Scientist: What is the target, and how does the starting design sit on it?

The target, a DUF4214 domain-containing protein from Methylobacterium: MFVPDALDSAVAREYYAILGRTPDATGLQGFEAQVKQAAASGGANGTFQALGNVANAMLNSSEYATTHAGQTTAGFVDSLYVGALGRHADAGGAAFFADQLAHGISKAAVVLEISQSAEAQVHLVGQIENGFHLIG

The starting nanobody: QVQLQESGGGLVQAGGSLRLSCAASGSISGIKTMGWYRQAPGKQREFVAISVLLELSYAGSVKGRFTISRDNAKNTVYLQMNSLEPEDTAVYYCNVFVPLEQYWGQGTQVTVSA

Predicted starting complex, target first:
Amino acid sequence: MFVPDALDSAVAREYYAILGRTPDATGLQGFEAQVKQAAASGGANGTFQALGNVANAMLNSSEYATTHAGQTTAGFVDSLYVGALGRHADAGGAAFFADQLAHGISKAAVVLEISQSAEAQVHLVGQIENGFHLIG
Amino acid sequence: QVQLQESGGGLVQAGGSLRLSCAASGSISGIKTMGWYRQAPGKQREFVAISVLLELSYAGSVKGRFTISRDNAKNTVYLQMNSLEPEDTAVYYCNVFVPLEQYWGQGTQVTVSA
């Protein structure tokens, strides 16, 4: 059983939002090291930048490409809602994030807004905050 | 429950500058997205600028003239508007998004005279 701290939990929420699964040991270890180093050197801004880099690494992974081939913008947003919140995007949320993406806000930023929301923290509390088993 | 207080609008001659402010208060959790939209008479509300985490984006019509900034300690977003033109005349709305809810200010009038 792995018992996460706050930064471990933030990374784990990205796993659920993007990949729909519990973290693997190797990936979590590498991502957490990056985020913890960035937090130590750059505070909150360093943390957000590192979490965004983790999101980009997952979004650019072969695992993501294999499971999300042909994904539309609306599909991308809805998949984050399902993975992080356990529900489909409502019309308001779907329109809001589509607007952000259309105006050049990165996919990584959208991942962070959804995956680190209070709703995501509540939805995933049982899967993350009480400890979990790493895959792989 | 997020409350927004906008300020800084008014009348200015073409070529002039204004600085808009929007302070957010109340229960705010998670990542805050702050931005500005505007609506001219007879037109739809249009995007002006947005700040999300460390990212900024601007409408093409204001790029190079407007600068969005924020003070996270005060939960305040600013819009510095330089080289104003009559076409910038509109009601400017502050927008705050605390995932997953949007909040809008009541709007502040900006009028740019020739």
């Amino acid at each position: 059983m792995f018992v996460p701290d706050a930064l471990d939990s933030a990374v784990a929420r990205e796993y659920y939002a993007i990949l729909g699964r519990t973290p693997d040991a190797t990936g979590l270890q590498g991502f957490e090291a990056q985020v913890k180093q960035a937090a130590a050197s750059g505070g909150a801004n360093g943390t957000f930048q590192a979490l965004g880099n983790v999101a980009n690494a997952m979004l650019n992974s072969s695992e993501y490409a294999t499971t999300h081939a042909g994904q539309t913008t609306a599909g991308f947003v809805d998949s984050l809602y399902v993975g992080a919140l356990g529900r489909h995007a409502d019309a308001g949320g779907a329109a809001f994030f589509a607007d952000q993406l259309a105006h050049g806000i990165s996919k990584a930023a959208v991942v962070l807004e959804i995956s680190q929301s209070a709703e995501a923290q509540v939805h995933l509390v049982g899967q993350i905050e009480n400890g979990f088993h790493l895959i792989g | 429950q997020v409350q927004l207080q906008e300020s800084g609008g008014g009348l200015v001659q073409a070529g002039g500058s204004l600085r808009l402010s929007c302070a957010a208060s109340g229960s705010i959790s998670g990542i805050k997205t702050m931005g500005w939209y505007r609506q001219a008479p007879g037109k739809q509300r249009e995007f002006v600028a947005i700040s999300v985490l460390l990212e900024l984006s601007y409408a093409g019509s204001v790029k190079g003239r407007f600068t969005i900034s924020r003070d996270n300690a005060k939960n305040t977003v600013y819009l510095q508007m330089n080289s104003l033109e009559p076409e910038d005349t509109a009601v400017y709305y502050c927008n705050v998004f605390v995932p997953l809810e949007q909040y809008w200010g009541q709007g502040t009038q900006v009028t740019v005279s020739a």

Colleague: Every structure and outcome here is a computational prediction, with no assay behind it. Numbering runs sequentially along each chain, not by an antibody scheme.

The binder's CDR2 lies against the target's Phe48, Ile105 and Ala109, and its Glu55 hydrogen-bonds to the side chain and backbone of target Ser106. In CDR1, Thr33 hydrogen-bonds to target Glu113. In CDR3, the binder's Phe97 meets the target's Phe96 and Phe97. Framework residues Tyr37 and Phe47 reach target Asp99 and His103.

Scientist: What happens with leucine in place of the binder's Ile50, asparagine in place of Val52, phenylalanine in place of Leu53 and tyrosine in place of Phe97?

Colleague: Predicted binding is reduced. Phe53 and Tyr97 both add contact with target Glu113, but Asn52 only grazes Ile105 and Glu113, where valine packed against them. A polar amide may suit that partly greasy spot poorly, though it is one substitution among four.

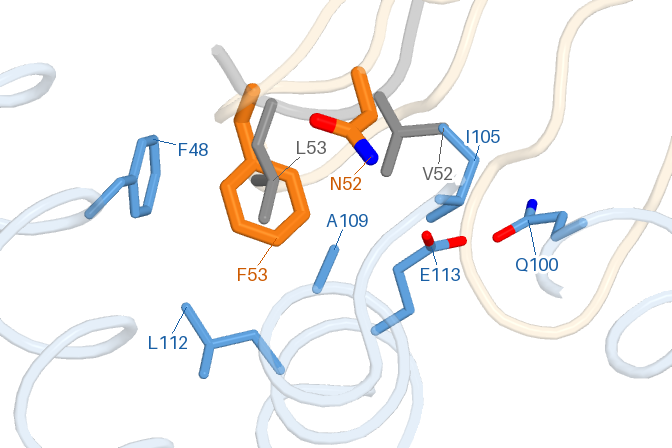
Phenylalanine in place of Leu53 and asparagine in place of Val52 near target Phe48, Ile105 and Glu113, with old side chains gray, new ones orange and target residues blue. Here and below, any dashes link polar atoms that lie close in one sampled model; the text counts only contacts that most of the models share.

Scientist: And phenylalanine in place of Thr33, with valine in place of Ser57?

Colleague: This pair improves predicted binding and becomes the current lead. Phe33 gives up the hydrogen bond to target Glu113 but spreads across Phe96, Phe97, Gln100, Ile105 and Glu113. Val57 trades a bond to the backbone of target His103 for packing on His103 and Ile105. Burying more nonpolar surface probably outweighs the lost bonds.

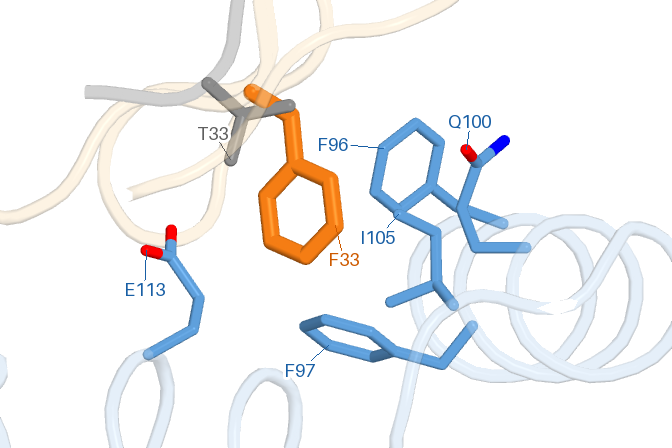
Phenylalanine in place of Thr33, with target Phe96, Phe97, Gln100, Ile105 and Glu113.

Scientist: On that lead, what about leucine in place of Val52 and phenylalanine in place of Leu53?

Colleague: Predicted binding is reduced. Leu52 adds target Ala109 and Phe53 adds Leu112 and Glu113, while the binder's Ile31 loses its hold on Phe48, Leu112 and Glu113. The larger residues may just take over surface that was already covered.

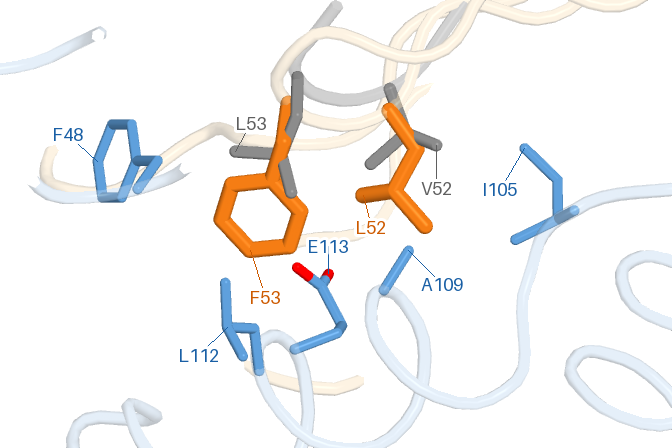
Leucine in place of Val52 and phenylalanine in place of Leu53, with target Phe48, Ala109 and Leu112.

Scientist: Take arginine in place of Lys32, serine in place of Leu53, tryptophan in place of Phe97 and valine in place of Leu100.

Colleague: Predicted binding is essentially unchanged, so the lead stays. Arg32 forms a salt bridge with target Glu113, and Trp97 extends to Gly93. The smaller Ser53 and Val100, however, lose the leucines' hydrophobic packing. Gains and losses may cancel.

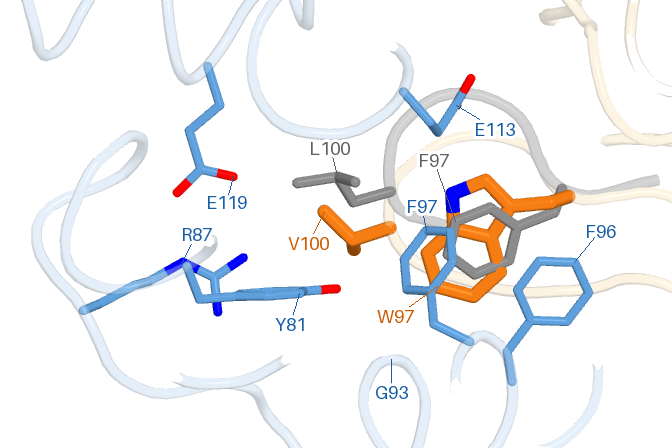
Tryptophan in place of Phe97 and valine in place of Leu100, with target Tyr81, Gly93, Phe96 and Phe97.

Scientist: How about isoleucine in place of Phe33 and threonine in place of Ile50?

Colleague: These leave predicted binding about level. Ile33 keeps only target Phe96 and Glu113, while Thr50 leaves Phe96 but hydrogen-bonds to Gln100, which may compensate.

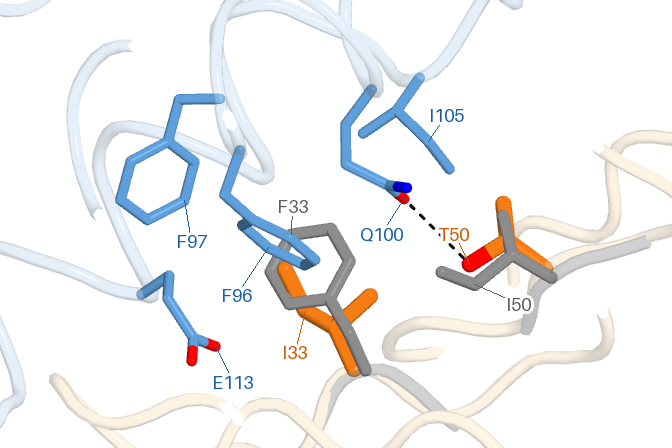
Isoleucine in place of Phe33 and threonine in place of Ile50, with target Phe96, Gln100 and Ile105.

Scientist: Phenylalanine in place of Glu55, and glycine in place of Val57?

Colleague: Predicted binding is sharply reduced, and the binder has no reliable placement. Phenylalanine cannot make glutamate's hydrogen bonds to target Ser106, and glycine has no side chain to lay against His103 and Ile105. Either loss could be responsible.

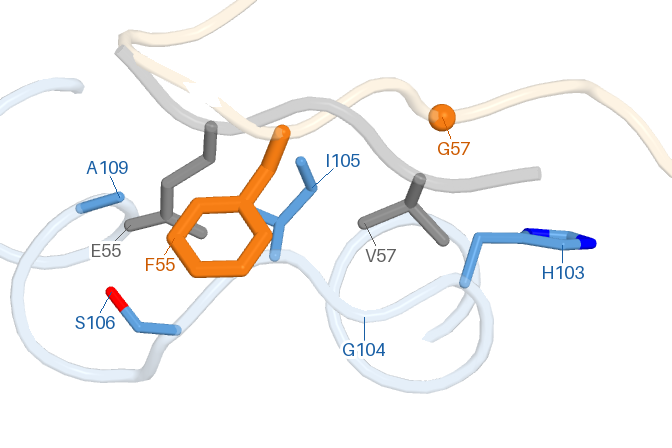
Phenylalanine in place of Glu55 and glycine in place of Val57, with target His103, Ile105 and Ser106.

Scientist: What of valine in place of Phe33, threonine in place of Val57, isoleucine in place of Val98 and glycine in place of Pro99?

Colleague: There is no real change in predicted binding. Val33 still reaches target Phe96, Gln100 and Glu113. Thr57, shaped like valine, keeps its packing and bonds to the backbone of His103. Ile98 and Gly99 make no lasting contact, but their predecessors made little.

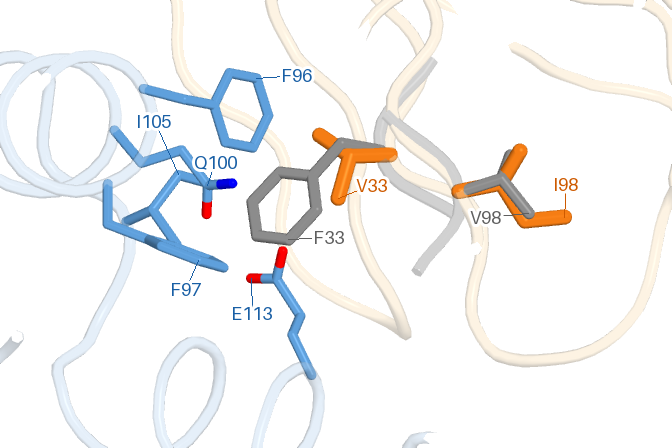
Valine in place of Phe33 and isoleucine in place of Val98, with target Phe96, Gln100 and Glu113.

Scientist: Suppose we have isoleucine in place of Leu53, phenylalanine in place of Val57, tyrosine in place of Phe97 and phenylalanine in place of Leu100.

Colleague: Predicted binding is greatly reduced, with no dependable pose to inspect. All four original residues packed against the target, Leu100 against Leu85, Phe97 and Ile114. Three become bulkier, so crowding is plausible.

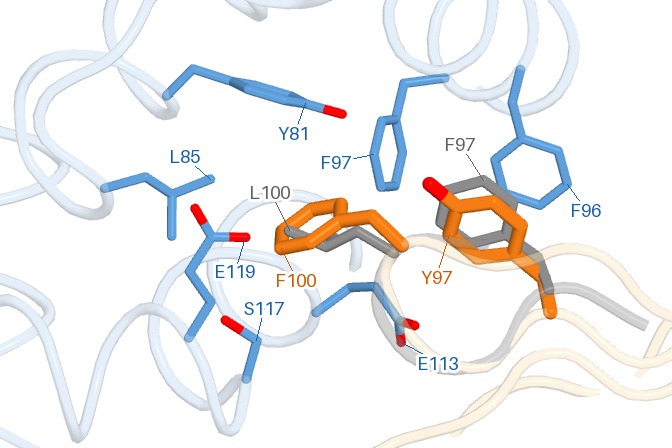
Phenylalanine in place of Leu100 and tyrosine in place of Phe97, with target Tyr81, Leu85, Phe96 and Phe97.

Scientist: Next is tyrosine in place of Phe33, valine in place of Phe97, threonine in place of Pro99 and aspartate in place of Leu100.

Colleague: The reduction in predicted binding is large, and the pose is uncertain. Valine removes a ring from the target's Phe96 and Phe97, and aspartate brings charge to where leucine met hydrophobic side chains. Both could be costly.

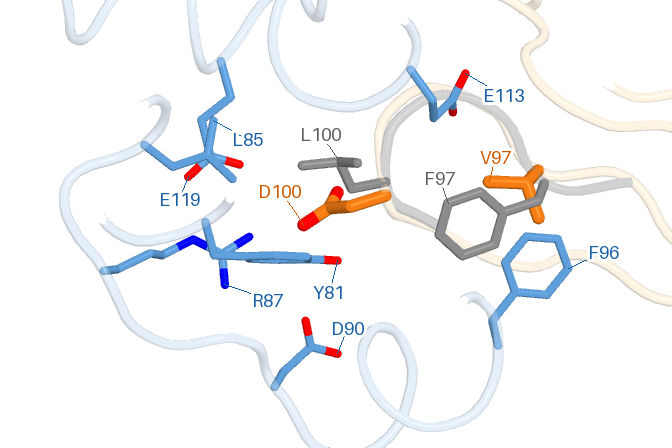
Aspartate in place of Leu100 and valine in place of Phe97, laid onto the earlier design's pose, with target Tyr81, Leu85 and Phe96.

Scientist: And lysine in place of Ile31, with phenylalanine in place of Gln102?

Colleague: Predicted binding is steeply reduced, and no convincing complex emerges. Ile31 lay against target Phe48, Leu112 and Glu113, and Gln102 against Phe96. A charge beside the first two may be unwelcome, but the new ring could also be at fault.

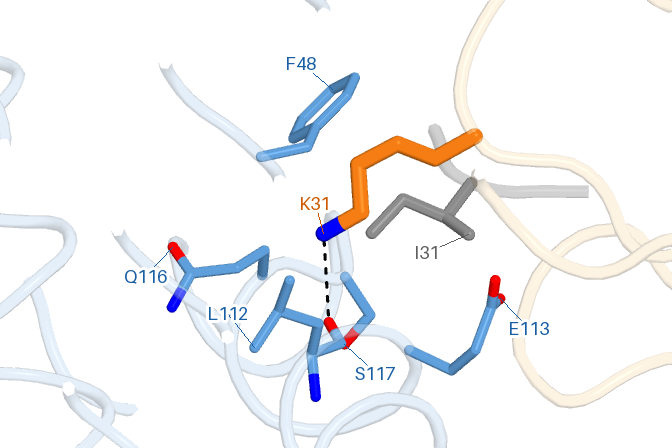
Lysine in place of Ile31, with target Phe48, Leu112 and Glu113.

Scientist: What about histidine in place of Ile31, tyrosine in place of both Phe33 and Phe97, and lysine in place of Pro99?

Colleague: Together they reduce predicted binding. His31 hydrogen-bonds to target Glu113 but loses Leu112, Tyr33 loses Ile105, and Lys99 drops proline's contact with Ser117. Tyr97 keeps the same partners. The tyrosine hydroxyls may be hard to bury in this aromatic patch.

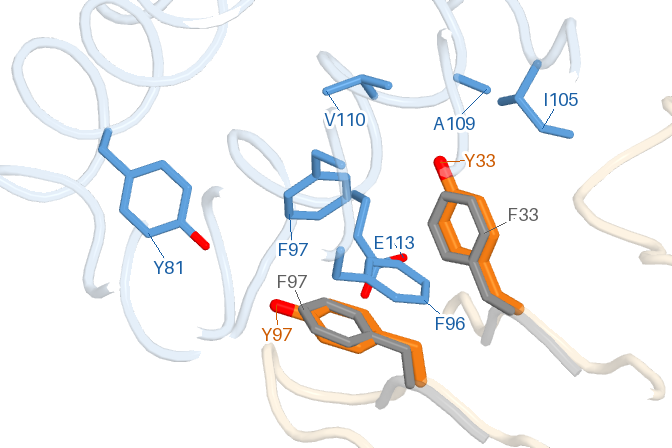
Tyrosine in place of both Phe33 and Phe97, with target Phe96, Phe97, Ile105 and Glu113.

Scientist: Consider valine in place of Phe33, tyrosine in place of Ile50, valine in place of Leu53 and methionine in place of Glu55.

Colleague: Predicted binding is heavily reduced, without a trustworthy pose. Val33 was tolerated earlier, so suspicion falls more on the others. Methionine forfeits the bonds to target Ser106, tyrosine may crowd Gln100 and Ile105, and Val53 has less reach toward Phe48.

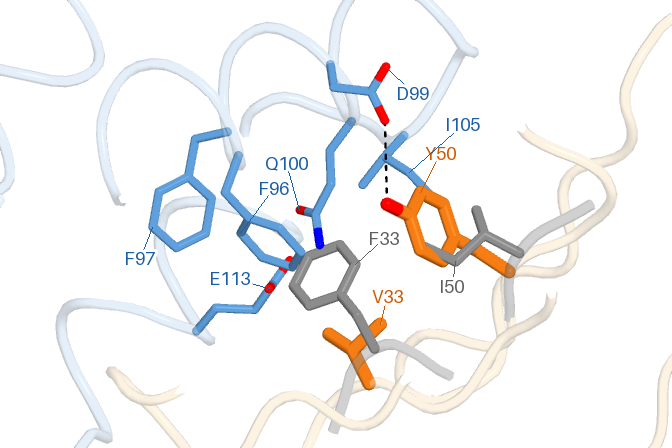
Valine in place of Phe33 and tyrosine in place of Ile50, with target Phe96, Gln100 and Ile105.

Scientist: Now histidine in place of Lys32, leucine in place of Val52, phenylalanine in place of Leu53 and isoleucine in place of Leu56?

Colleague: Predicted binding is improved, making this the current lead. Leu52 covers target Ile105, Ala109 and Glu113, and Phe53 covers Phe48, Leu112 and Glu113. His32 settles against Phe48, while Ile56 stays off the target. Leu52 and Phe53 alone did worse in the third trial, so His32, Ile56 or both make the difference. The contacts don't show how, since Lys32 also reached Phe48 there and Ile31 lets go in both.

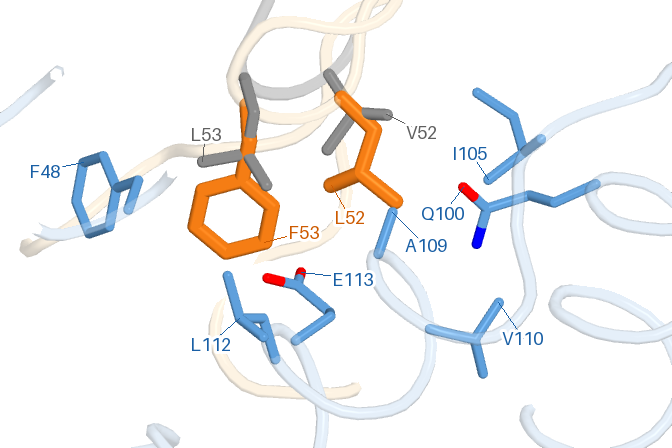
Phenylalanine in place of Leu53 and leucine in place of Val52, with target Phe48, Ile105, Ala109 and Leu112.

Scientist: From there, leucine in place of Ile50 and tyrosine in place of Leu54?

Colleague: Predicted binding is much reduced. Leu50 slips off target Ile105, and Tyr54 exchanges Asn45 for Phe48. The binder's His32 loses Phe48, and Glu55 packs less against Ser106, suggesting that the new shapes disturb their neighbours.

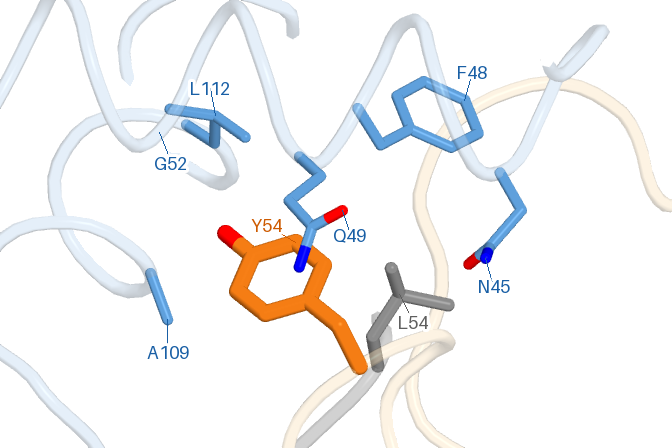
Tyrosine in place of Leu54, with target Asn45, Phe48 and Gln49.

Scientist: What follows from tyrosine in place of Phe33, glutamine in place of Ile50, tyrosine in place of Leu52 and leucine in place of Phe97?

Colleague: A large reduction in predicted binding. Gln50 and Tyr52 gain hydrogen bonds to target Gln100 and Glu113, and Tyr33 and Leu97 keep their partners, while the binder's Tyr37 loses its bond to Asp99. The contacts hardly explain so big a drop, though burying polar groups may cost more than the bonds return.

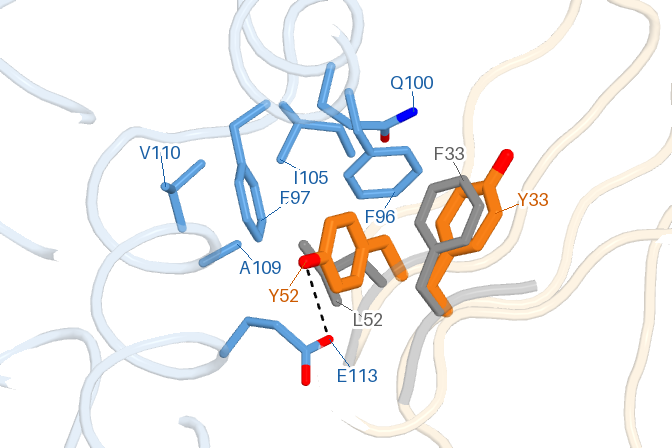
Tyrosine in place of both Leu52 and Phe33, with target Phe96, Gln100, Ile105 and Glu113.

Scientist: And alanine in place of Ile31, lysine in place of Val98, aspartate in place of Pro99 and leucine in place of Gln102?

Colleague: Predicted binding is improved, and this becomes the current lead. Positions 31 and 98 are off the target before and after, and Asp99 only brushes Ala118. Leu102 rests on target Phe96 as glutamine did, perhaps as a better nonpolar match. The contacts reveal little else.

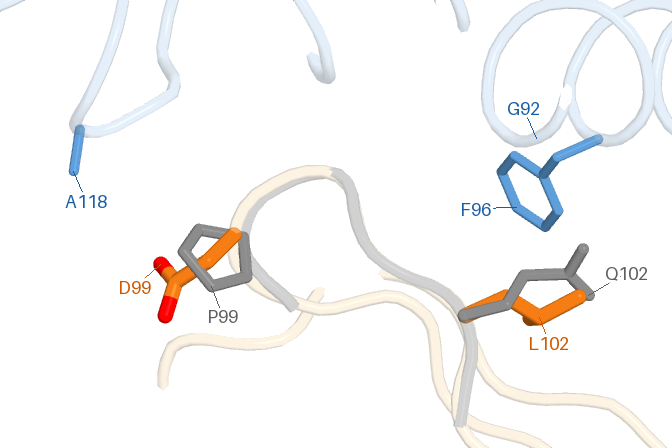
Leucine in place of Gln102 and aspartate in place of Pro99, with target Phe96 and Ala118.

Scientist: How about methionine in place of both Phe33 and Leu52, and tyrosine in place of both Leu54 and Val57?

Colleague: That set reduces predicted binding. Met33 loses target Gln100, Met52 shifts from Glu113 toward Phe96 and Gln100, and Tyr54 again swaps Asn45 for Phe48. Tyr57 bonds to the backbone of Gly104, apparently without offsetting the rest. Flexible methionines may also cost more to hold still.

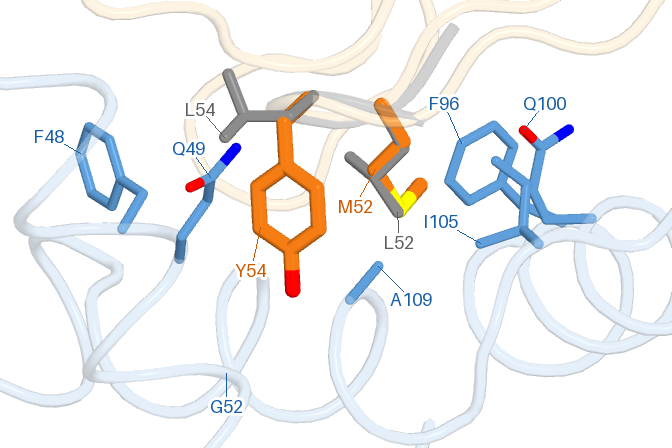
Methionine in place of Leu52 and tyrosine in place of Leu54, with target Phe48, Gln49, Phe96 and Ile105.

Scientist: Glutamate in place of Leu54, and tryptophan in place of Leu102?

Colleague: Here predicted binding is reduced. Glu54 keeps target Asn45 but loses Gln49, and Trp102 finds no partner beyond Phe96 for its extra bulk.

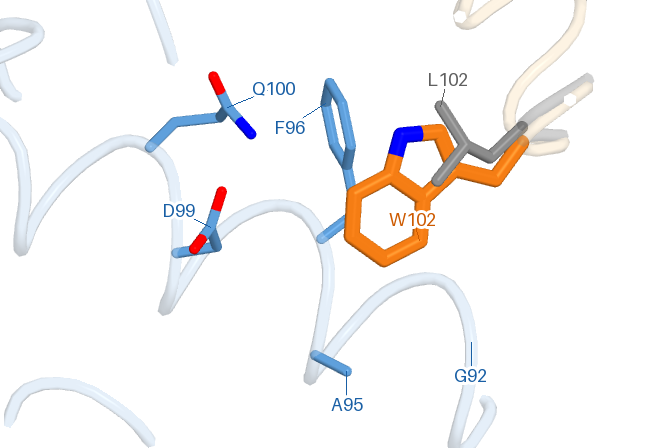
Tryptophan in place of Leu102, with target Phe96, Asp99 and Gln100.

Scientist: Which design is best overall?

Colleague: The one from trial sixteen, which also carries the substitutions of trials two and thirteen. Its predicted binding is greatly improved over the start, and its interface is modelled with confidence.

Its sequence: QVQLQESGGGLVQAGGSLRLSCAASGSISGAHFMGWYRQAPGKQREFVAISLFLEIVYAGSVKGRFTISRDNAKNTVYLQMNSLEPEDTAVYYCNVFKDLELYWGQGTQVTVSA

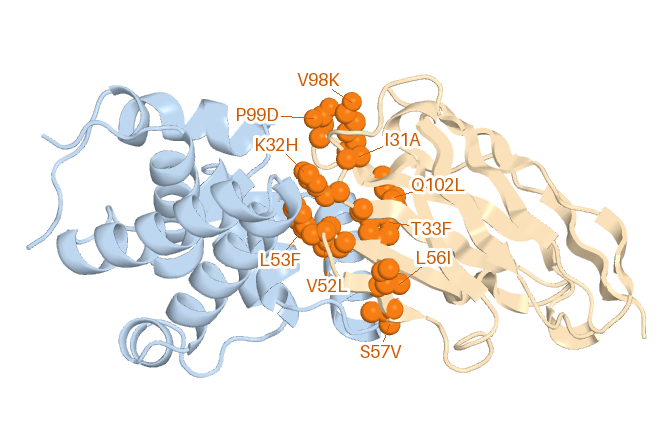
The whole final complex, with the target pale blue, the binder pale orange and side chains that differ from the start as orange spheres.

Scientist: So what does this target want from a binder?

Colleague: The predictions favor hydrophobic cover with a few polar anchors. Binder Phe33, Phe97 and Leu102 gather around target Phe96, and Leu100 reaches Leu85. Ile50, Leu52 and Val57 surround target Ile105, while Phe53 and His32 meet Phe48, and Leu54 lies against Asn45 and Gln49. The anchors are binder Glu55, bonded to target Ser106, and Tyr37, bonded to Asp99. Isoleucine or valine at 33 and threonine at 50 or 57 appear tolerable.

The predictions disfavor replacing Glu55 or Leu54, putting tyrosine at 33 or 97, and adding rings at 50 or 57. Substitutions always came in groups, so these cautions are inferences. Extra hydrogen bonds alone do not assure better predicted binding, and the same substitutions can fare differently with different neighbours.